# Side-chain replacements in a nanobody against nitrate reductase

The target was nitrate reductase from Hyphomicrobiales: MTAFINPLKPRSRGIPQKIAEIKGWVRTAFALEEGVAISLSELTCRDEGCPDVETVIGLLREGHPIEVHRLHMPLTEVSEADVRKLAAGS

The starting nanobody, numbered sequentially along its chain: EVQLQASGGGLVQAGGSLRLSCAASRSLEDFIPMGWYRQAPGKQRELVASIFINGDPLYPDSVKGRFAISRDNAENTVYLQMNSLKPEDTAVYYCNTIDLRDRNFWGQGTQVTVSS

Computed backbone of the complex, before any changes:
């Protein structure tokens, strides 16, 4: 094993690729410039009446307030259509 | 009902540092992002730093590398460490959050003045 393989790096199992896919869909659907930072997280809602699991999308665009968008589904279930619908309804 | 108390502003020479605090009246796990905005005279309010519920910090390029946002869940407090301060960082700084029901809350401002 060569030193360029970092044993402390989390093993890739498709979640990082899924995150990259969703960020790409978000960038296109929200018409984001290259410099816009995107945060993706899963959130368990604790309020009564909230979905149990949400994907939370945070957008930082210079000169704009922070944007927060939610999908009622885990990250692994997010599709391009879901992201397009979210952008159209926001 | 959420109350945010911002503090830690003051007068500092260019190149100096300040640490702002934003104490919340509720647990920080109730807030999706917490962040800092600033407004200089004659300018629009602008985002300076945000920290999301998962711990991700986000910064605009204008402060990246100089400012660091962090939180202390035990004290319900979010901090903004501001280093290498410049006169153009002079502004009133406000903390803000969005809760789990998408409601916005703002603290009162704290003045930061950076002299040359």
């Amino acid at each position: 094993m060569t030193a360029f393989i970092n044993p402390l790096k989390p093993r890739s199992r498709g979640i990082p690729q899924k995150i990259a896919e969703i960020k790409g869909w978000v960038r296109t659907a929200f018409a984001l410039e290259e410099g816009v930072a995107i945060s993706l997280s899963e959130l368990t809602c604790r309020d009564e009446g909230c979905p149990d699991v949400e994907t939370v999308i945070g957008l930082l665009r210079e000169g704009h307030p922070i944007e927060v968008h939610r999908l009622h589904m885990p990250l692994t279930e997010v599709s391009e259509a879901d992201v397009r619908k979210l952008a159209a309804g926001s | 009902e959420v109350q945010l108390q911002a503090s830690g502003g003051g007068l500092v020479q260019a190149g100096g540092s300040l640490r702002l605090s934003c104490a919340a009246s509720r647990s920080l796990e109730d807030f999706i992002p917490m962040g800092w905005y600033r407004q200089a005279p004659g300018k629009q309010r602008e985002l300076v730093a945000s920290i999301f519920i998962n711990g991700d910090p986000l910064y605009p390029d204008s402060v990246k590398g100089r400012f660091a946002i962090s939180r202390d869940n035990a004290e319900n407090t979010v901090y903004l460490q501001m280093n290498s301060l410049k006169p153009e960082d002079t502004a009133v700084y406000y903390c803000n959050t969005i809760d789990l029901r998408d409601r916005n809350f703002w603290g009162q401002g704290t003045q930061v003045t950076v002299s040359s």

Every structure and binding effect described here was computed rather than measured.

Candidate 1. When introduced into the starting binder, the first parent, p.Glu29Asp + p.Ile32Trp impaired predicted binding. In CDR1, Glu29 had formed a salt bridge with target Arg46, and Ile32 had rested against target Val68. The candidate had no reliable pose, but aspartate may have fallen short of the arginine, or tryptophan may have been too bulky.

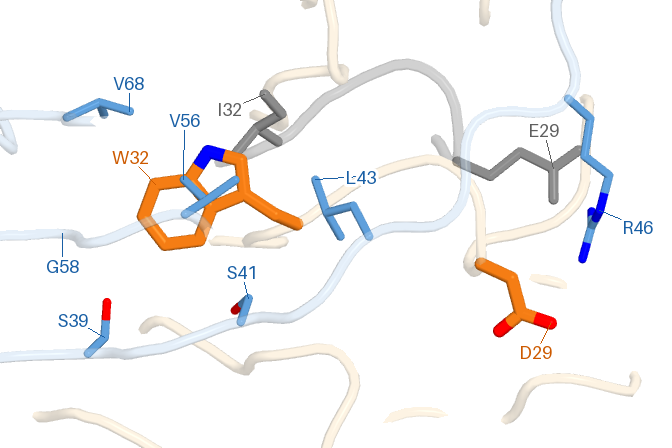
Binder p.Glu29Asp + p.Ile32Trp with target Arg46 and Val68; in close-ups, old side chains are gray, new ones orange and target residues blue. Here and below, any dashes link polar atoms that lie close in one sampled model; only those that persist from model to model count as bonds in the text.

Candidate 2. Think of p.Phe52Ile + p.Arg101Tyr as a large downgrade to predicted binding. Phe52 in CDR2 had covered target Ser39, Gly58 and Ile66, while Arg101 in CDR3 had paired with target Asp47. The new contacts were unresolved. Isoleucine possibly could not cover the strands as a flat ring did, though the charge pair was removed too.

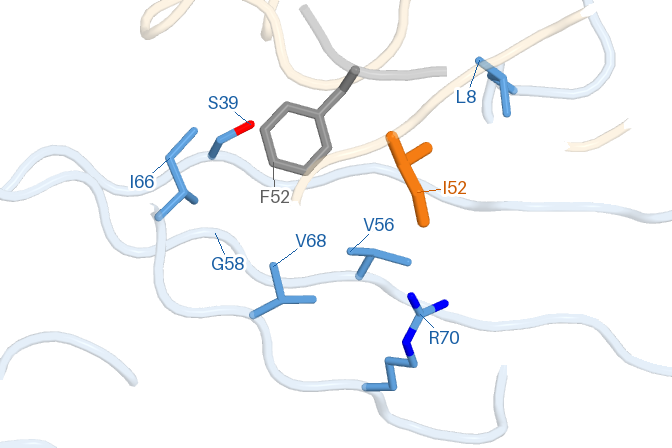
Binder p.Phe52Ile with target Ser39, Gly58 and Ile66.

Candidate 3. For p.Leu100Phe + p.Asp102Thr, predicted binding was lower. In CDR3, Leu100 had touched target Leu43 and hydrogen-bonded through its backbone to target Arg70, which also formed a salt bridge with binder Asp102. No dependable pose emerged. Phenylalanine may have crowded position 100, while threonine gave up a charge and offered little surface in return.

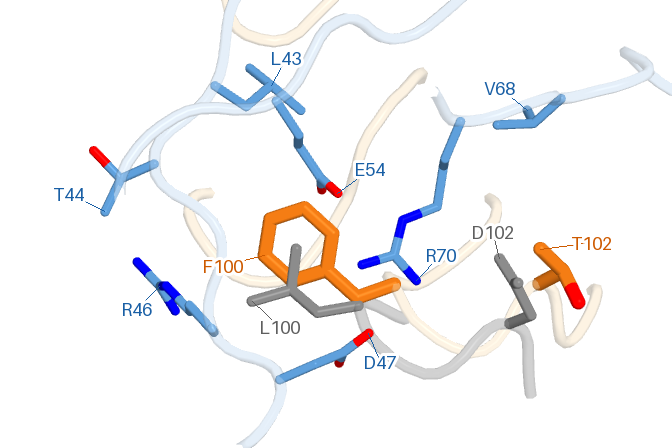
Binder p.Leu100Phe + p.Asp102Thr with target Leu43 and Arg70.

Candidate 4. Introducing p.Ile53Thr + p.Asn54Lys impaired modelled binding. In CDR2, Ile53 had leaned on target Leu43, and Asn54 had touched target Ser41 and hydrogen-bonded to the backbone of target Leu40. The candidate's placement was uncertain, but threonine offers less hydrophobic surface, and a long lysine may be a poor substitute for a short amide.

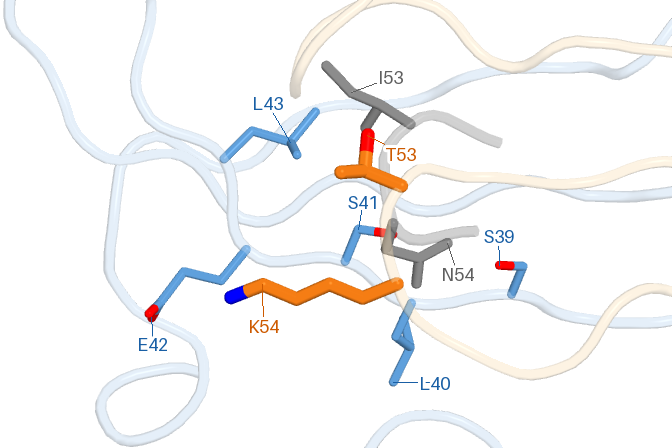
Binder p.Ile53Thr + p.Asn54Lys with target Leu40, Ser41 and Leu43.

Candidate 5. Think of p.Leu58Lys + p.Asp99Ala as a major downgrade to computed binding. Leu58 in CDR2 had met target Leu60, and the backbone of Asp99 in CDR3 had hydrogen-bonded to target Arg70. Alanine retains that backbone, so a charge beside the target leucine was a plausible culprit, although no trustworthy pose was available to check.

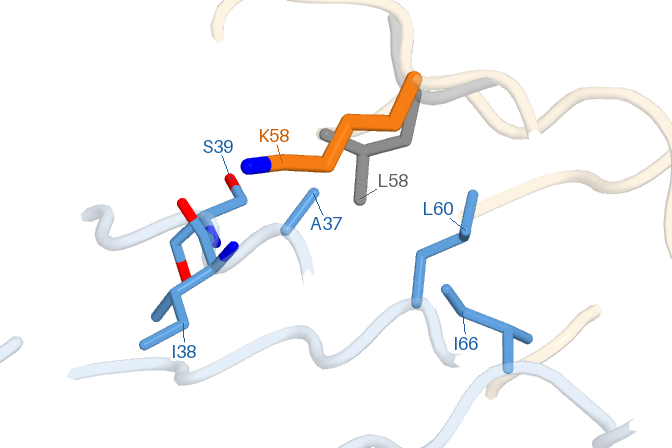
Binder p.Leu58Lys, overlaid on the parent's pose, with target Leu60 and Ile66.

Candidate 6. With p.Ile98Met + p.Arg101Asn, expected binding was lower. Ile98 in CDR3 had only grazed target Ile66 and Val68, and binder Arg101 had paired with target Asp47. The complex was poorly defined. Flexible methionine and neutral asparagine perhaps supplied nothing to offset the lost salt bridge.

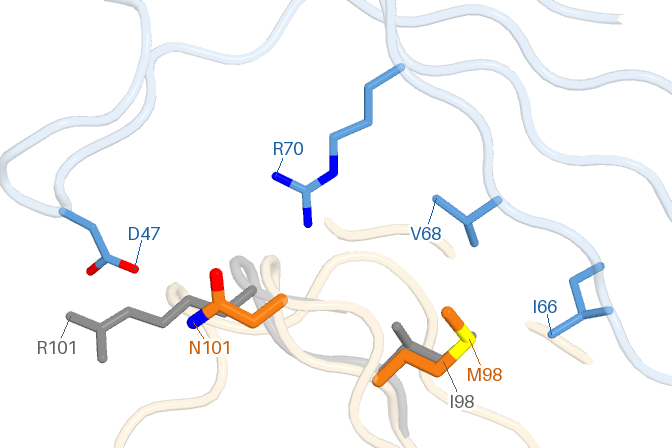
Binder p.Ile98Met + p.Arg101Asn, overlaid on the parent's pose, with target Asp47, Ile66 and Val68.

Candidate 7. In this binder, p.Leu58Ile + p.Leu100Phe weakened predicted binding. The two leucines had contacted target Leu60 and Leu43, respectively. Both replacements remained hydrophobic, so shape was the likelier problem, though the pose was too uncertain to show it. Phe100 had now appeared in two losing pairs, but never alone.

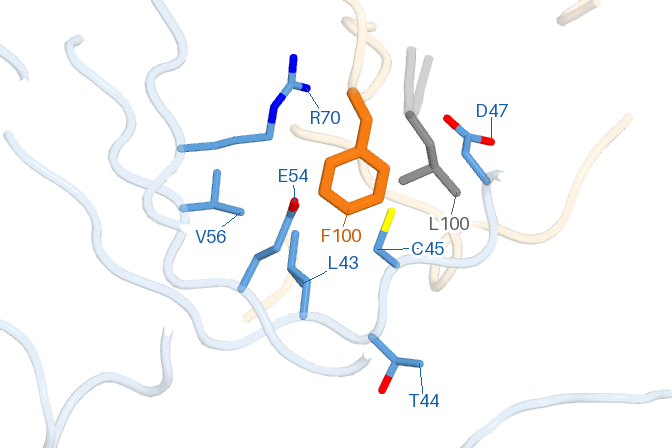
Binder p.Leu100Phe with target Leu43, Val56 and Arg70.

Candidate 8. Think of p.Ile53Lys + p.Ile98Trp as a downgrade to modelled binding. Binder Ile53 had contacted target Leu43, while binder Ile98 had brushed target Ile66 and Val68. No clear arrangement was found. Lysine may have suited the leucine poorly, and a lightly touching position need not have room for tryptophan.

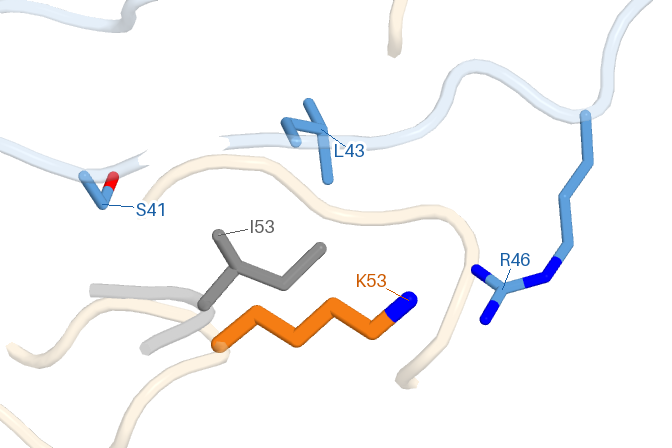
Binder p.Ile53Lys, overlaid on the parent's pose, with target Leu43 and Arg46.

Candidate 9. For p.Leu58Trp + p.Arg101Tyr, computed binding fell. These replacements put a double ring where the binder had met target Leu60 and removed its salt bridge to target Asp47. Without a credible pose, the result went unexplained, and Tyr101, shared with candidate 2, prevented a separate verdict on tryptophan.

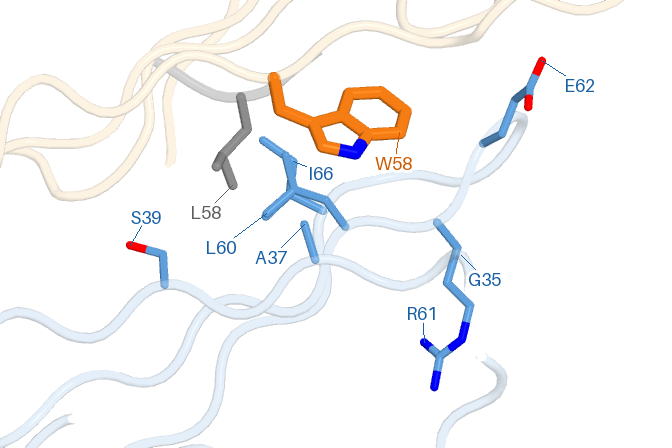
Binder p.Leu58Trp with target Ala37, Leu60 and Ile66.

Candidate 10. Introducing p.Phe52Gly + p.Asn54Lys severely impaired predicted binding. The binder lost both the ring over target Ser39, Gly58 and Ile66 and the amide bonded to the backbone of target Leu40. New contacts could not be assigned. Both pairs that removed Phe52 had fared very badly, suggesting that the ring was an anchor.

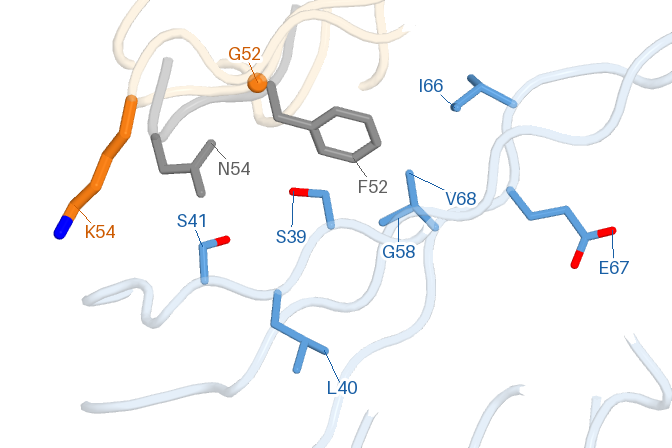
Binder p.Phe52Gly + p.Asn54Lys, overlaid on the parent's pose, with target Ser39, Leu40, Gly58 and Ile66.

Candidate 11. Think of p.Arg101Asn + p.Asp102Gln as a step down in expected binding. Neutral amides replaced the CDR3 charges that had paired with target Asp47 and Arg70. The pose was unreliable, but the amides presumably provided too little to compensate for those salt bridges.

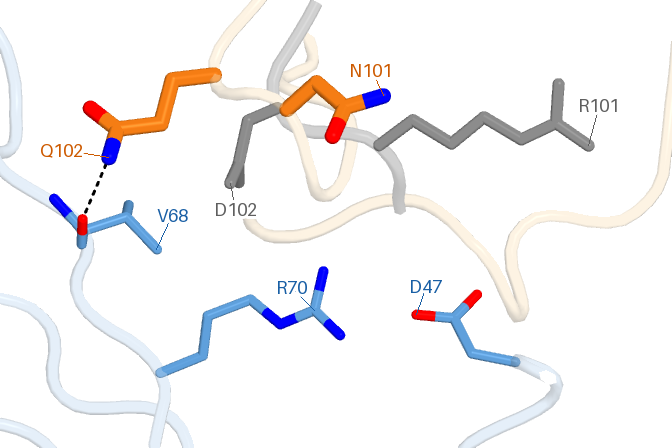
Binder p.Arg101Asn + p.Asp102Gln with target Asp47 and Arg70.

Candidate 12. For p.Arg101Ala + p.Asp102Phe, predicted binding was much higher. The same salt bridges disappeared, and Ala101 made no lasting contact, but Phe102 settled against target Val68, His69 and Arg70. Binder Phe52 also gained target Leu40 and Ile57 while leaving Ile66. A ring lying on the strand probably outweighed exposed charge pairs, though alanine may have contributed. This became the parent.

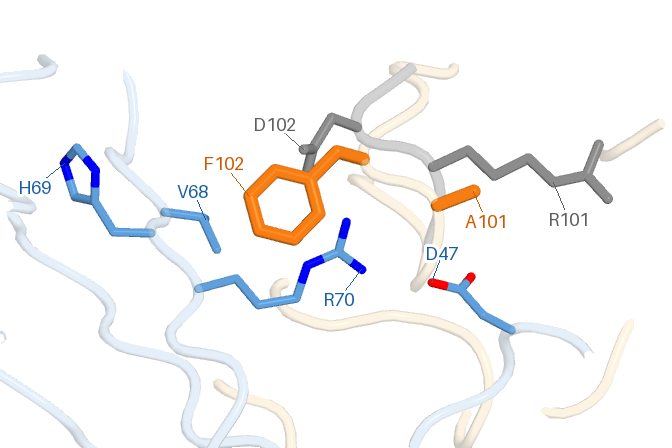
Binder p.Arg101Ala + p.Asp102Phe with target Asp47, Val68, His69 and Arg70.

Candidate 13. In the new parent, p.Asn54Tyr + p.Leu100Gln greatly impaired modelled binding. Binder Asn54 had hydrogen-bonded to target Ser39 and the Leu40 backbone. Binder Leu100 now lay against target Arg46, keeping its backbone bond to target Arg70. The candidate could not be placed reliably. Tyrosine probably could not reproduce the amide's bonds, and glutamine made a hydrophobic position polar.

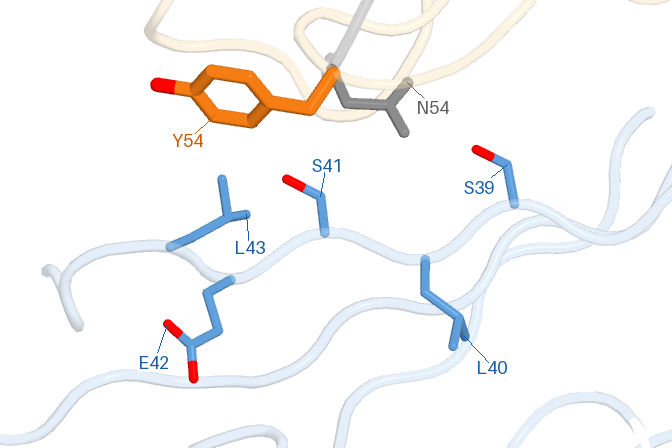
Binder p.Asn54Tyr, overlaid on the parent's pose, with target Ser39 and Leu40.

Candidate 14. Think of p.Ile32Val + p.Asn54Leu as a steep downgrade to predicted binding. Binder Ile32 had touched target Val56 and Val68, and valine shortened its reach. Leucine resembles asparagine in size but cannot make its side-chain hydrogen bonds to target Ser39 and Leu40. Although the pose was unresolved, repeated losses with Asn54 replaced suggested that the amide mattered.

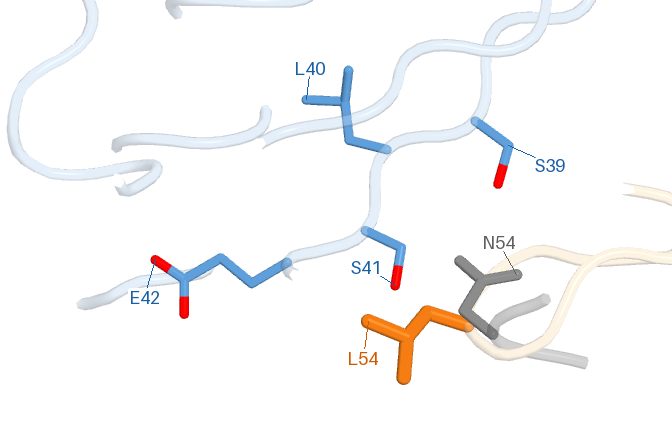
Binder p.Asn54Leu, overlaid on the parent's pose, with target Ser39 and Leu40.

Candidate 15. With p.Leu58Met + p.Leu100Ile, computed binding was higher. Binder Leu58 had reached only target Leu60, whereas Met58 added Ala37, Ser39 and Ile66, plausibly because its flexible chain followed the surface. Binder Ile100 touched target Leu43 instead of Arg46. The backbone bond from position 100 to target Arg70 was lost, as was the bond from binder Asn54 to target Ser39. The pair was carried forward.

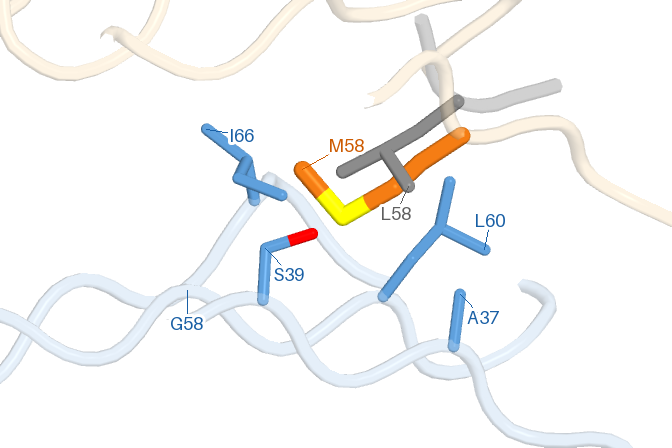
Binder p.Leu58Met with target Ala37, Ser39, Leu60 and Ile66.

Candidate 16. Introducing p.Met58Tyr + p.Ile100Val improved predicted binding. Tyr58 kept target Ala37 and Leu60, traded Ser39 and Ile66 for Arg61, and hydrogen-bonded to the Glu62 backbone, while Val100 retained target Leu43. Binder Tyr37 and Ser50 gained packing on target Ile66, and binder Pro60 on target Glu62. Binder Ile32 left target Val68, binder Leu47 left target Leu60, and binder Asp61 lost a backbone bond to target Glu62. Tyrosine's combination of ring and hydroxyl may have tipped the balance, and this became the parent.

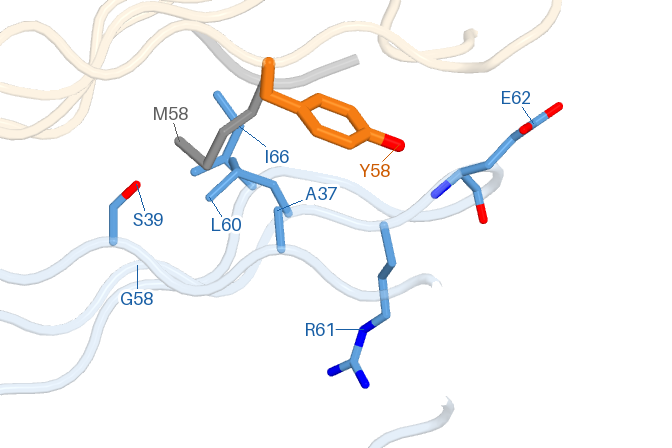
Binder p.Met58Tyr with target Ala37, Leu60, Arg61 and Glu62.

Candidate 17. Think of p.Gly55His + p.Phe102Gln as a large downgrade to expected binding. Gly55 in CDR2 had made no persistent contact, whereas binder Phe102 had covered target Val56, Val68, His69 and Arg70. No firm pose remained. Losing the ring was the likely cause, although replacing glycine could also have strained the loop.

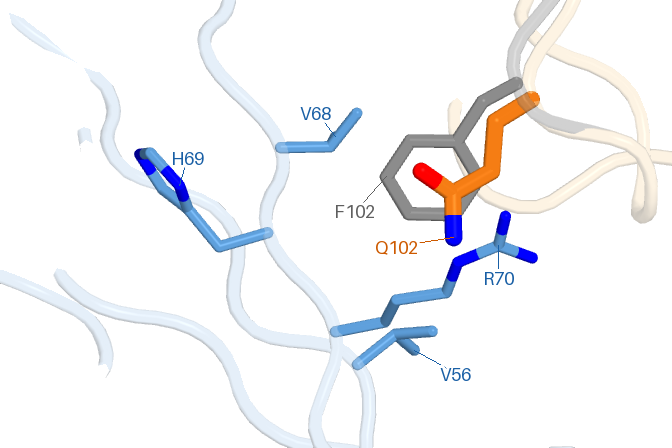
Binder p.Phe102Gln, overlaid on the parent's pose, with target Val56, Val68, His69 and Arg70.

The best design was candidate 16, which carried p.Leu58Tyr + p.Leu100Val + p.Arg101Ala + p.Asp102Phe. It had a confidently modelled interface and was predicted to bind far better than the start.

Its sequence was: EVQLQASGGGLVQAGGSLRLSCAASRSLEDFIPMGWYRQAPGKQRELVASIFINGDPYYPDSVKGRFAISRDNAENTVYLQMNSLKPEDTAVYYCNTIDVAFRNFWGQGTQVTVSS

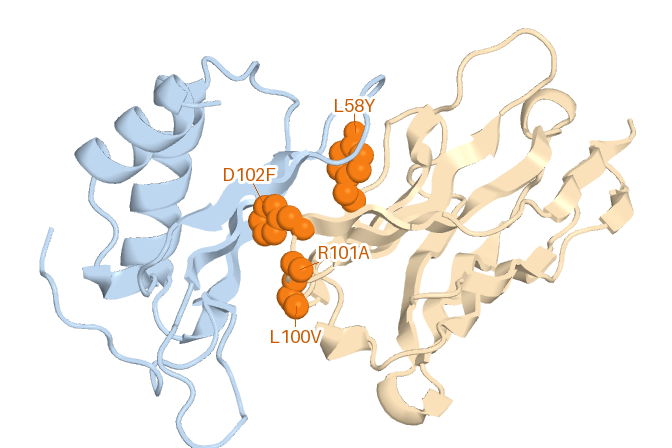
The whole final complex, with the target pale blue, the binder pale orange and side chains that differ from the start as orange spheres.

The predictions favored covering this target's strands with aromatic and aliphatic side chains, although paired replacements left each position's role an inference. Three binder rings stood out: Phe52 over target Ser39 to Ser41 and Val56 to Gly58, Phe102 over target Val56 and Val68 to Arg70, and Tyr58 beside target Leu60, bonding to the Glu62 backbone. Compact hydrophobic residues suited binder positions 32 and 100 at target Leu43, and position 98 at target Val68, while binder Pro33, Tyr37, Leu47 and Ser50 surrounded target Ile66. Short polar side chains, binder Asn54 and Asp56, supplied hydrogen bonds to the target's Leu40 backbone and Ser39, respectively.

The predictions disfavored pairs that removed Phe52, Asn54 or Phe102, put large rings at binder positions 32, 98 or 100, or introduced lysine at 53, 54 or 58. The CDR3 salt bridges proved dispensable, but giving them up was favored only when alanine and phenylalanine took their places together.